# Fitting a nanobody to a DUF2493 protein

An exposed helical surface poses a mixed chemical problem. Its nonpolar side chains favor being covered, while its charged ones need either water or a suitable partner. Here that surface belongs to a DUF2493 domain-containing protein from Nocardiopsaceae, and the binder is a nanobody.

Target sequence: MRIIVTGGRHYTDREVVAWELLAIAVQFGPGEHITLVHGDASGADRLAASVAARAGWTTEAHPARWKTEGRAAGPFRNQRMADAGADLCIAFPGGQGTADMVRRAKTAGIPVRLVA

Starting nanobody: ELQLVESGGGLVQAGGSLTVSCAASGFTFSSYVMGWSRQAPGKERELVAGIPTDGSRYYADTVKGRFTISRDNAKNTLYLQMNSLKPEDTAMYYCARLNVPPGDDWTNLPYWGQGTQVTVSG

This is the structural model for those sequences.
Amino acid sequence: MRIIVTGGRHYTDREVVAWELLAIAVQFGPGEHITLVHGDASGADRLAASVAARAGWTTEAHPARWKTEGRAAGPFRNQRMADAGADLCIAFPGGQGTADMVRRAKTAGIPVRLVA
Amino acid sequence: ELQLVESGGGLVQAGGSLTVSCAASGFTFSSYVMGWSRQAPGKERELVAGIPTDGSRYYADTVKGRFTISRDNAKNTLYLQMNSLKPEDTAMYYCARLNVPPGDDWTNLPYWGQGTQVTVSG
Repeated sequence: MRIIVTGGRHYTDREVVAWELLAIAVQFGPGEHITLVHGDASGADRLAASVAARAGWTTEAHPARWKTEGRAAGPFRNQRMADAGADLCIAFPGGQGTADMVRRAKTAGIPVRLVA
Repeated sequence: ELQLVESGGGLVQAGGSLTVSCAASGFTFSSYVMGWSRQAPGKERELVAGIPTDGSRYYADTVKGRFTISRDNAKNTLYLQMNSLKPEDTAMYYCARLNVPPGDDWTNLPYWGQGTQVTVSG
């Protein structure tokens, strides 16, 4: 089971992140290995990775390649995450990078859960 | 042998209170994130409350302020105090083990018991 997380670089609400990830575990049921897929940005990505690690989930980081891809590094990273595939994309509040990841997930046929 | 045994369910009138409990055995209870889930007929199972090992407490918005989760690690027991009960709280309530510590078996996550029925009338 692969779950993409995205959200703002200044997102700080660990309680909401923890709740949403634990709720996903309940919905997917027993016996499912969960891999949290994230972009290794500050904020939502790192909060979710921290929560997932404490919950015993596998984490998979996709840092942007700023030195080699410049301004396109974020979108290319988001496309690599969508191309690798996932069973769900969960989006915490964020900006243009978050909207880009959501759009690419939808185009890839990955269900999206938006957190208010 | 791993077991989660829920008890304390029953019939209660709207506005009433009820405490359900869960006796855990066969694993190191204090090492696990525990929680309560519920399922009403024809609905998906939902997480109601969670309590990580550090004692933080998390609740669904629908029960926040009315329900209190707690644990007693010395007694291997999980509790859910439910106050101001509503007919919409009617469901089978399940004690749940919500994480796998490093090196443990993923086939047990999430794990839950057989449940205890809570019925709120009126």

All structures, and all verdicts on whether a swap raises, lowers or preserves binding, are computed rather than measured. Numbering runs sequentially along each chain and follows no antibody scheme. Each mutant is made from the best design so far, the incumbent, and compared with it. The starting nanobody has no reliably predicted placement on the target.

## V33T

Taken alone, the V33T mutant is predicted to bind about as tightly as the start. Threonine trades a methyl group for a hydroxyl in CDR1, but the binder still finds no definite position. The swap is set aside.

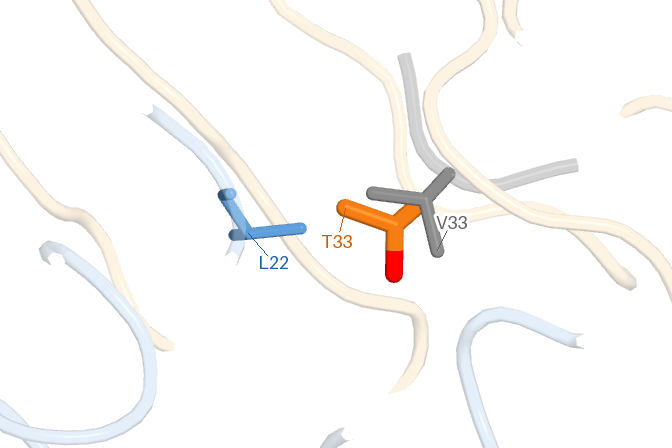
V33T beside target L22, with the old side chain gray, the new one orange and the target blue. Dashes in these pictures mark polar contacts in a single prediction; the text follows the consensus of the predictions, so the two can differ.

## R57Q + Y59R + W106R

The binder is changed by R57Q + Y59R + W106R, with no net effect on predicted binding. Redistributing charge across CDR2 and CDR3 leaves the placement unresolved, so there are no contacts to interpret. The start remains the incumbent.

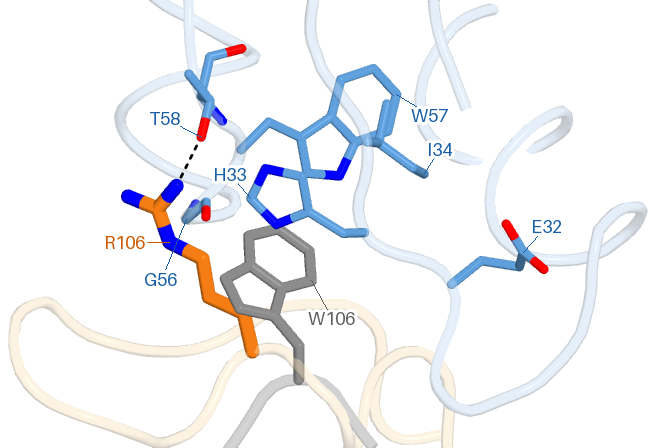
W106R with target E32, H33, I34, G56, W57 and T58.

## V33T + L109Y

The thing to know about V33T + L109Y is that it strengthens the modelled interaction. A defined complex appears, with binder T33 against target L22 and CDR3 residue Y109 against target A25. Since V33T alone did little, the broad tyrosine ring probably matters, either by itself or together with T33. Both swaps carry forward.

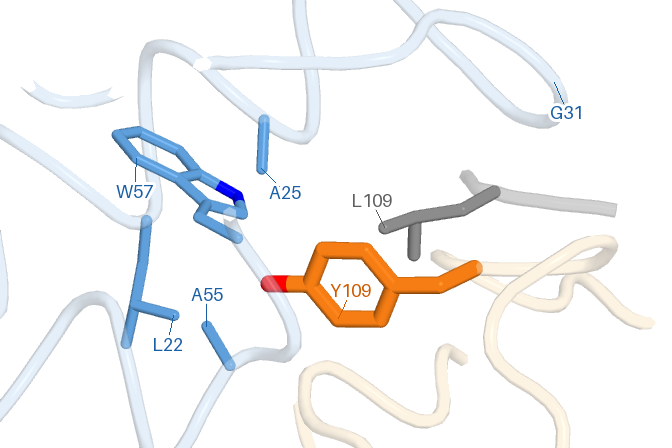
L109Y with target L22, A25, G31, A55 and W57.

## P101D

On its own, P101D is expected to tighten binding, and it joins the incumbent. Neither residue at this CDR3 position holds a target contact, but binder V100 now meets target G56, and binder Y109 meets target I34. Removing proline's backbone constraint may let the loop settle differently.

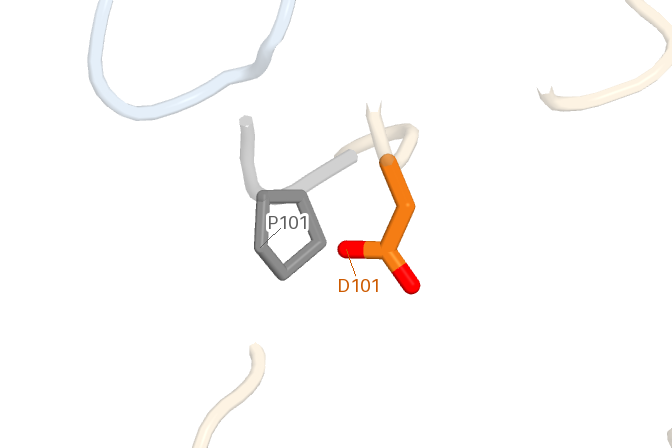
P101D, with the old binder overlaid on the new pose and no target residue close enough to draw.

## V100F + T107K

Changing CDR3 by V100F + T107K severely impairs predicted binding. In the incumbent, V100 and T107 form backbone hydrogen bonds with target A55 and G31, respectively. The mutant cannot be placed reliably and is dropped. Added bulk or charge may disrupt this close approach, but neither swap can be singled out.

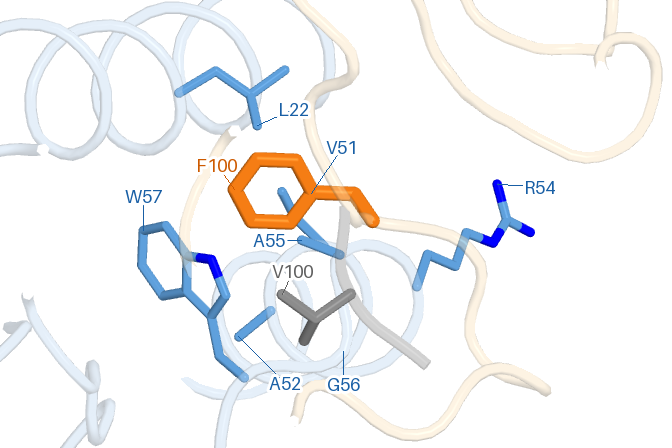
V100F overlaid on the earlier pose, among target L22, V51, R54, A55 and W57.

## Y32N

The point about Y32N is that it greatly weakens the computed interaction. Binder Y32 has no persistent target contact, yet with asparagine the defined complex disappears. The contacts do not explain this, though the CDR1 ring may support the binder's own loops. Y32 stays.

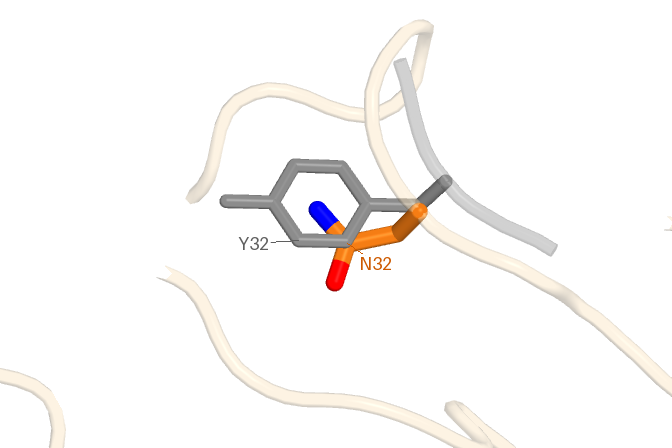
Y32N, with no target residue near enough to show.

## V100N

By itself, V100N is predicted to loosen binding. Asparagine preserves the backbone hydrogen bond to target A55 but loses valine's contact with G56. Binder Y58 and W106 also part from target A18 and E32, respectively. A polar amide seems to fit this arrangement less well, and valine remains.

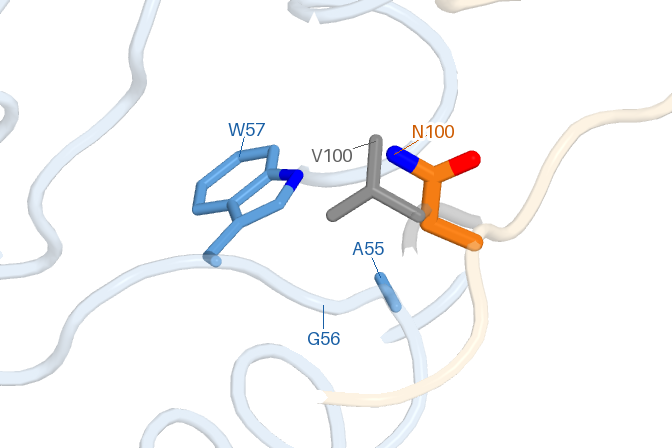
V100N with target A55, G56 and W57.

## P52R + V100F + D105S

The binder is changed by P52R + V100F + D105S, and enhanced binding is predicted. In CDR2, where proline had no lasting contact, R52 forms a salt bridge with target E15 and lies against W19. F100 gives up valine's contacts, while S105 only grazes target R54 and A55.

The binder shifts, bringing its T33, E44 and S56 to target W19, Q27 and E15, respectively, at the cost of some contacts by its Y58 and A60. The new charge pair is a plausible contributor, but it is not isolated. All three swaps carry forward, including V100F, which fared badly in different company.

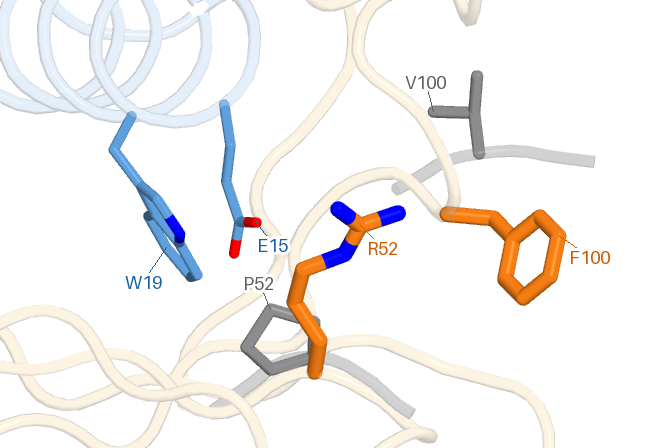
V100F and P52R with target E15 and W19, the old binder overlaid on the new pose.

## I51H + R52W + P102W

What matters about I51H + R52W + P102W is that it weakens the modelled interaction. H51 loses a faint touch on target W19, and W52 covers E15 and W19 but cannot form a salt bridge. In CDR3, W102 reaches target A18, V51, R54 and A55, far more than proline did. However, binder T33 and L98 leave W19. The new coverage apparently fails to repay the losses, so the incumbent stands.

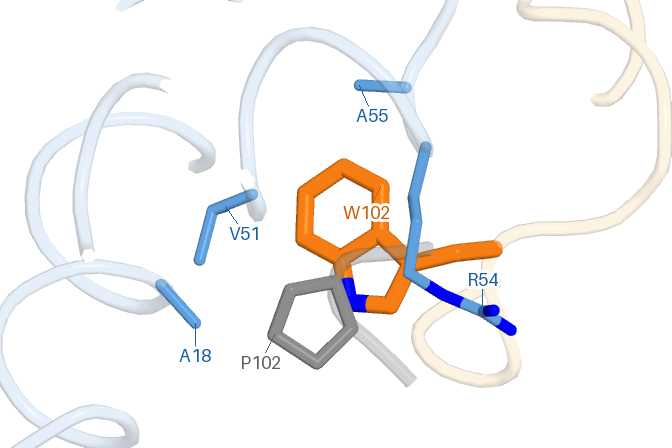
P102W with target A18, V51, R54 and A55, the old binder overlaid on the new pose.

## W106I

Taken alone, the W106I mutant is expected to bind less tightly. Binder W106 nestles among target L21, L22, A25, V51, A55 and W57, with a backbone hydrogen bond to A55. Isoleucine merely brushes G56. Being hydrophobic seems insufficient without the ring's reach, and tryptophan is retained.

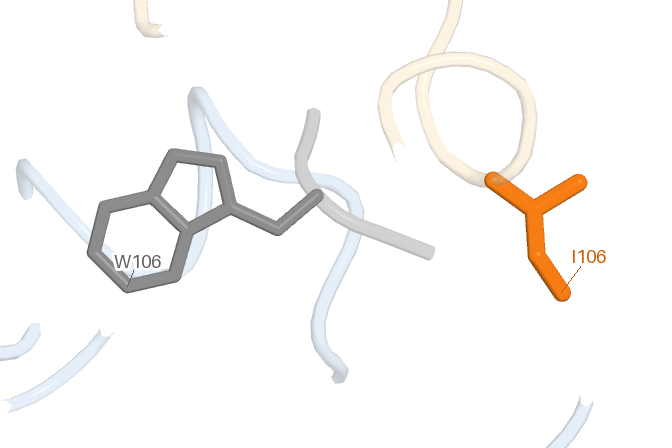
W106I, with the old binder overlaid on the new pose and no target residue within drawing range.

## R52K + P102D

Swapping in R52K + P102D enhances predicted binding and gives a new incumbent. Lysine keeps the contact with target W19 but loses the E15 salt bridge, so that bridge appears dispensable. D102 has no stable target partner, yet binder D101 now pairs with target R54, and the G103 backbone hydrogen-bonds to target R14. Replacing proline may help CDR3 reach these arginines, although binder D104 comes close to the like charge of E15. The two swaps are not tested apart.

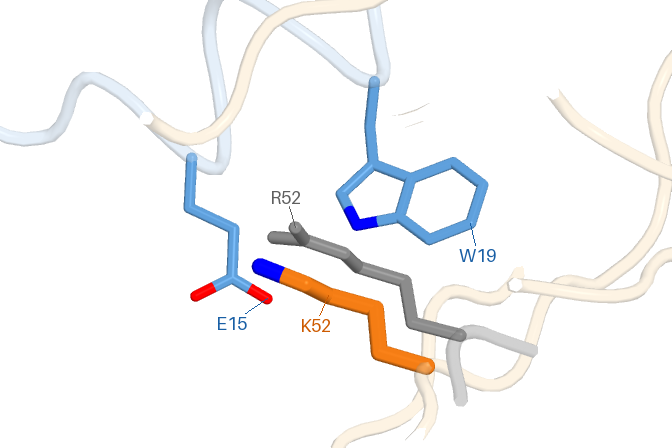
R52K with target E15 and W19.

## W106M

The thing to know about W106M is that it weakens the computed interaction. Tryptophan now hydrogen-bonds to the backbone of target A18 while filling the nonpolar patch around L21 and W57. Flexible methionine holds no contact there. The binder moves, its L47 and L98 leave target W19, and the salt bridge to target R54 breaks. W106 looks like an anchor and is kept.

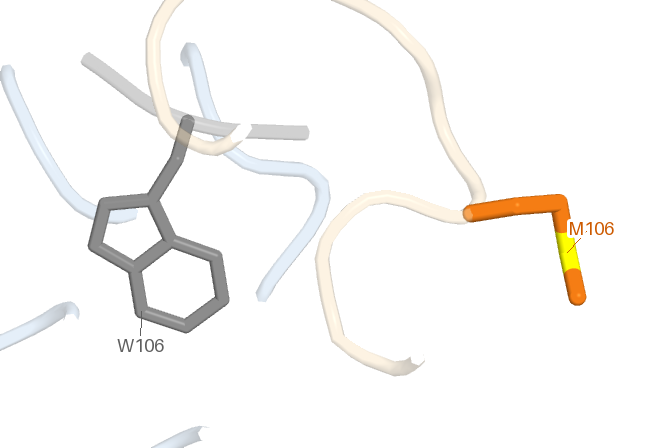
W106M, with the old binder overlaid on the new pose and no target residue near enough to draw.

## L98W + T107I

The L98W + T107I mutant is predicted to bind far less tightly. In CDR3, L98 spans target W19 and L22, whereas tryptophan retains only L22. I107 settles against target A55 and salt bridges form elsewhere, but binder T33 and K52 lose W19, and S56 loses target E15. The added bulk may pry the binder off this helix. Neither swap is kept.

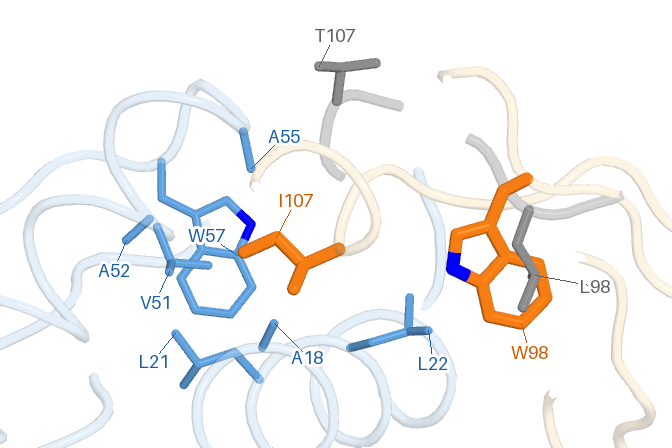
T107I and L98W with target A18, L21, L22, A55 and W57, the old binder overlaid on the new pose.

## F100L + T107S

The binder is changed by F100L + T107S, and predicted binding suffers. F100 by now rests on target A18, W19 and L22, and leucine reaches the same residues. Serine loses threonine's glancing contacts with target R54 and A55. The cost may lie nearby, where binder D101 and G103 release target R54 and R14. The incumbent holds.

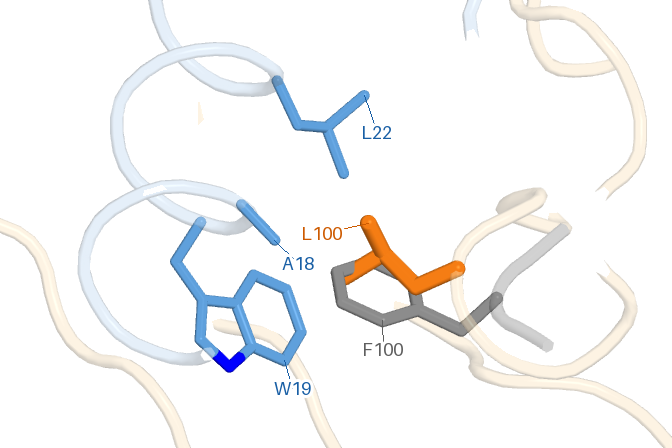
F100L with target A18, W19 and L22.

## F100L + D104E

The point about F100L + D104E is that it weakens the modelled interaction. Leucine again keeps phenylalanine's partners, while E104 leaves target R14 and E15 to skim R54 and A55. Binder G103 loses its bond to R14. Two setbacks sharing F100L suggest that the ring helps organize CDR3, though neither isolates it. The mutant is dropped.

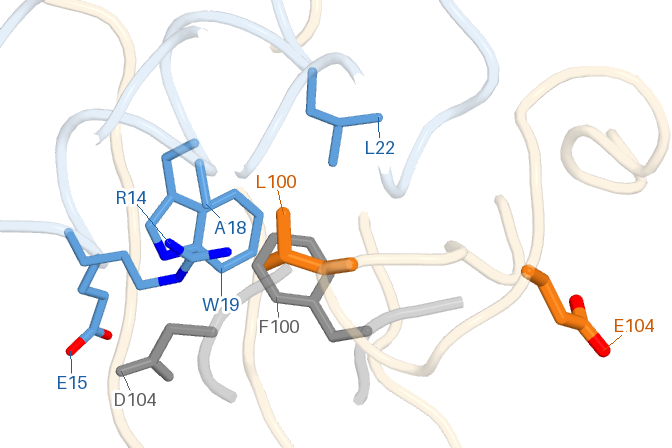
F100L and D104E with target R14, E15, A18, W19 and L22.

## S105D

On its own, S105D is expected to loosen binding. Binder S105 hydrogen-bonds to target R14 and contacts R54, whereas the restored aspartate only brushes A55. Binder D101 and G103 lose their links to those arginines too. An acid might seem ideal here, but it may be repelled within a loop already carrying D101, D102 and D104. Serine stays.

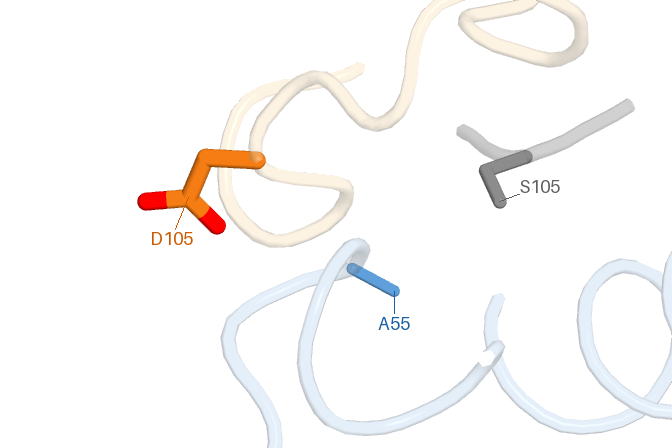
S105D with target A55, the old binder overlaid on the new pose.

## W106F + Y109F

Changing the binder by W106F + Y109F has about no net effect on predicted binding. F106 covers much of tryptophan's patch, and a backbone hydrogen bond with target A55 replaces the bond to A18. F109 keeps target G29 and P30 while trading V26 for A25. Aromatic rings appear to preserve the essential fit, and the incumbent is unchanged.

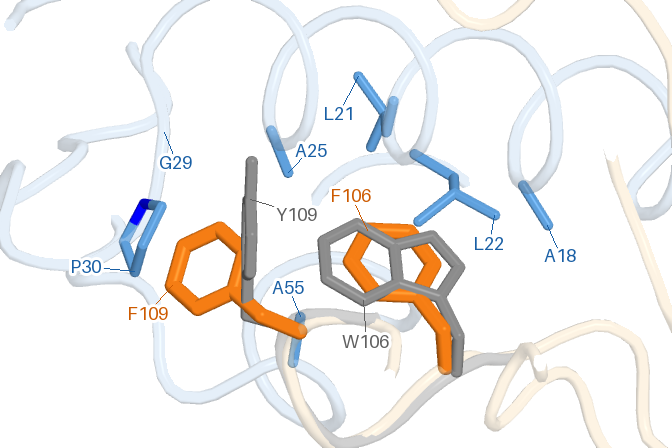
W106F and Y109F with target A18, L21, L22, A25, G29, P30 and A55.

## The resulting design

The best design carries V33T + P52K + V100F + P101D + P102D + D105S + L109Y. It is predicted to bind far better than the start, with a confidently modelled interface.

Final sequence: ELQLVESGGGLVQAGGSLTVSCAASGFTFSSYTMGWSRQAPGKERELVAGIKTDGSRYYADTVKGRFTISRDNAKNTLYLQMNSLKPEDTAMYYCARLNFDDGDSWTNYPYWGQGTQVTVSG

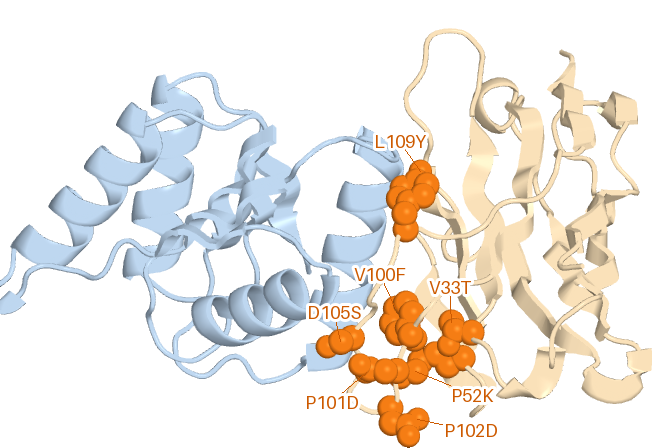
The whole final complex, with the target pale blue, the binder pale orange and side chains that differ from the start as orange spheres.

## What this target wants

The predictions favor broad nonpolar coverage of target W19, L22 and V26. Binder T33, K52, Y58, L98 and F100 gather around W19, while framework residues R45, L47 and W112 join Y109 at V26. They also favor an aromatic anchor at binder position 106, against target L21, A55 and W57. Tryptophan serves, as does phenylalanine when paired with F109.

Around this core, the predictions favor well-placed polar groups: an acid at binder position 101 for target R54, the G103 backbone and a small neutral serine at 105 for target R14, and S56 for target E15.

They disfavor isoleucine or methionine at binder position 106, aspartate at 105 and asparagine at 32. Combinations that shrink F100 to leucine or put tryptophan at 52 or 98 also fare worse. In these models, extra contacts do not pay when they disturb the cluster around target W19.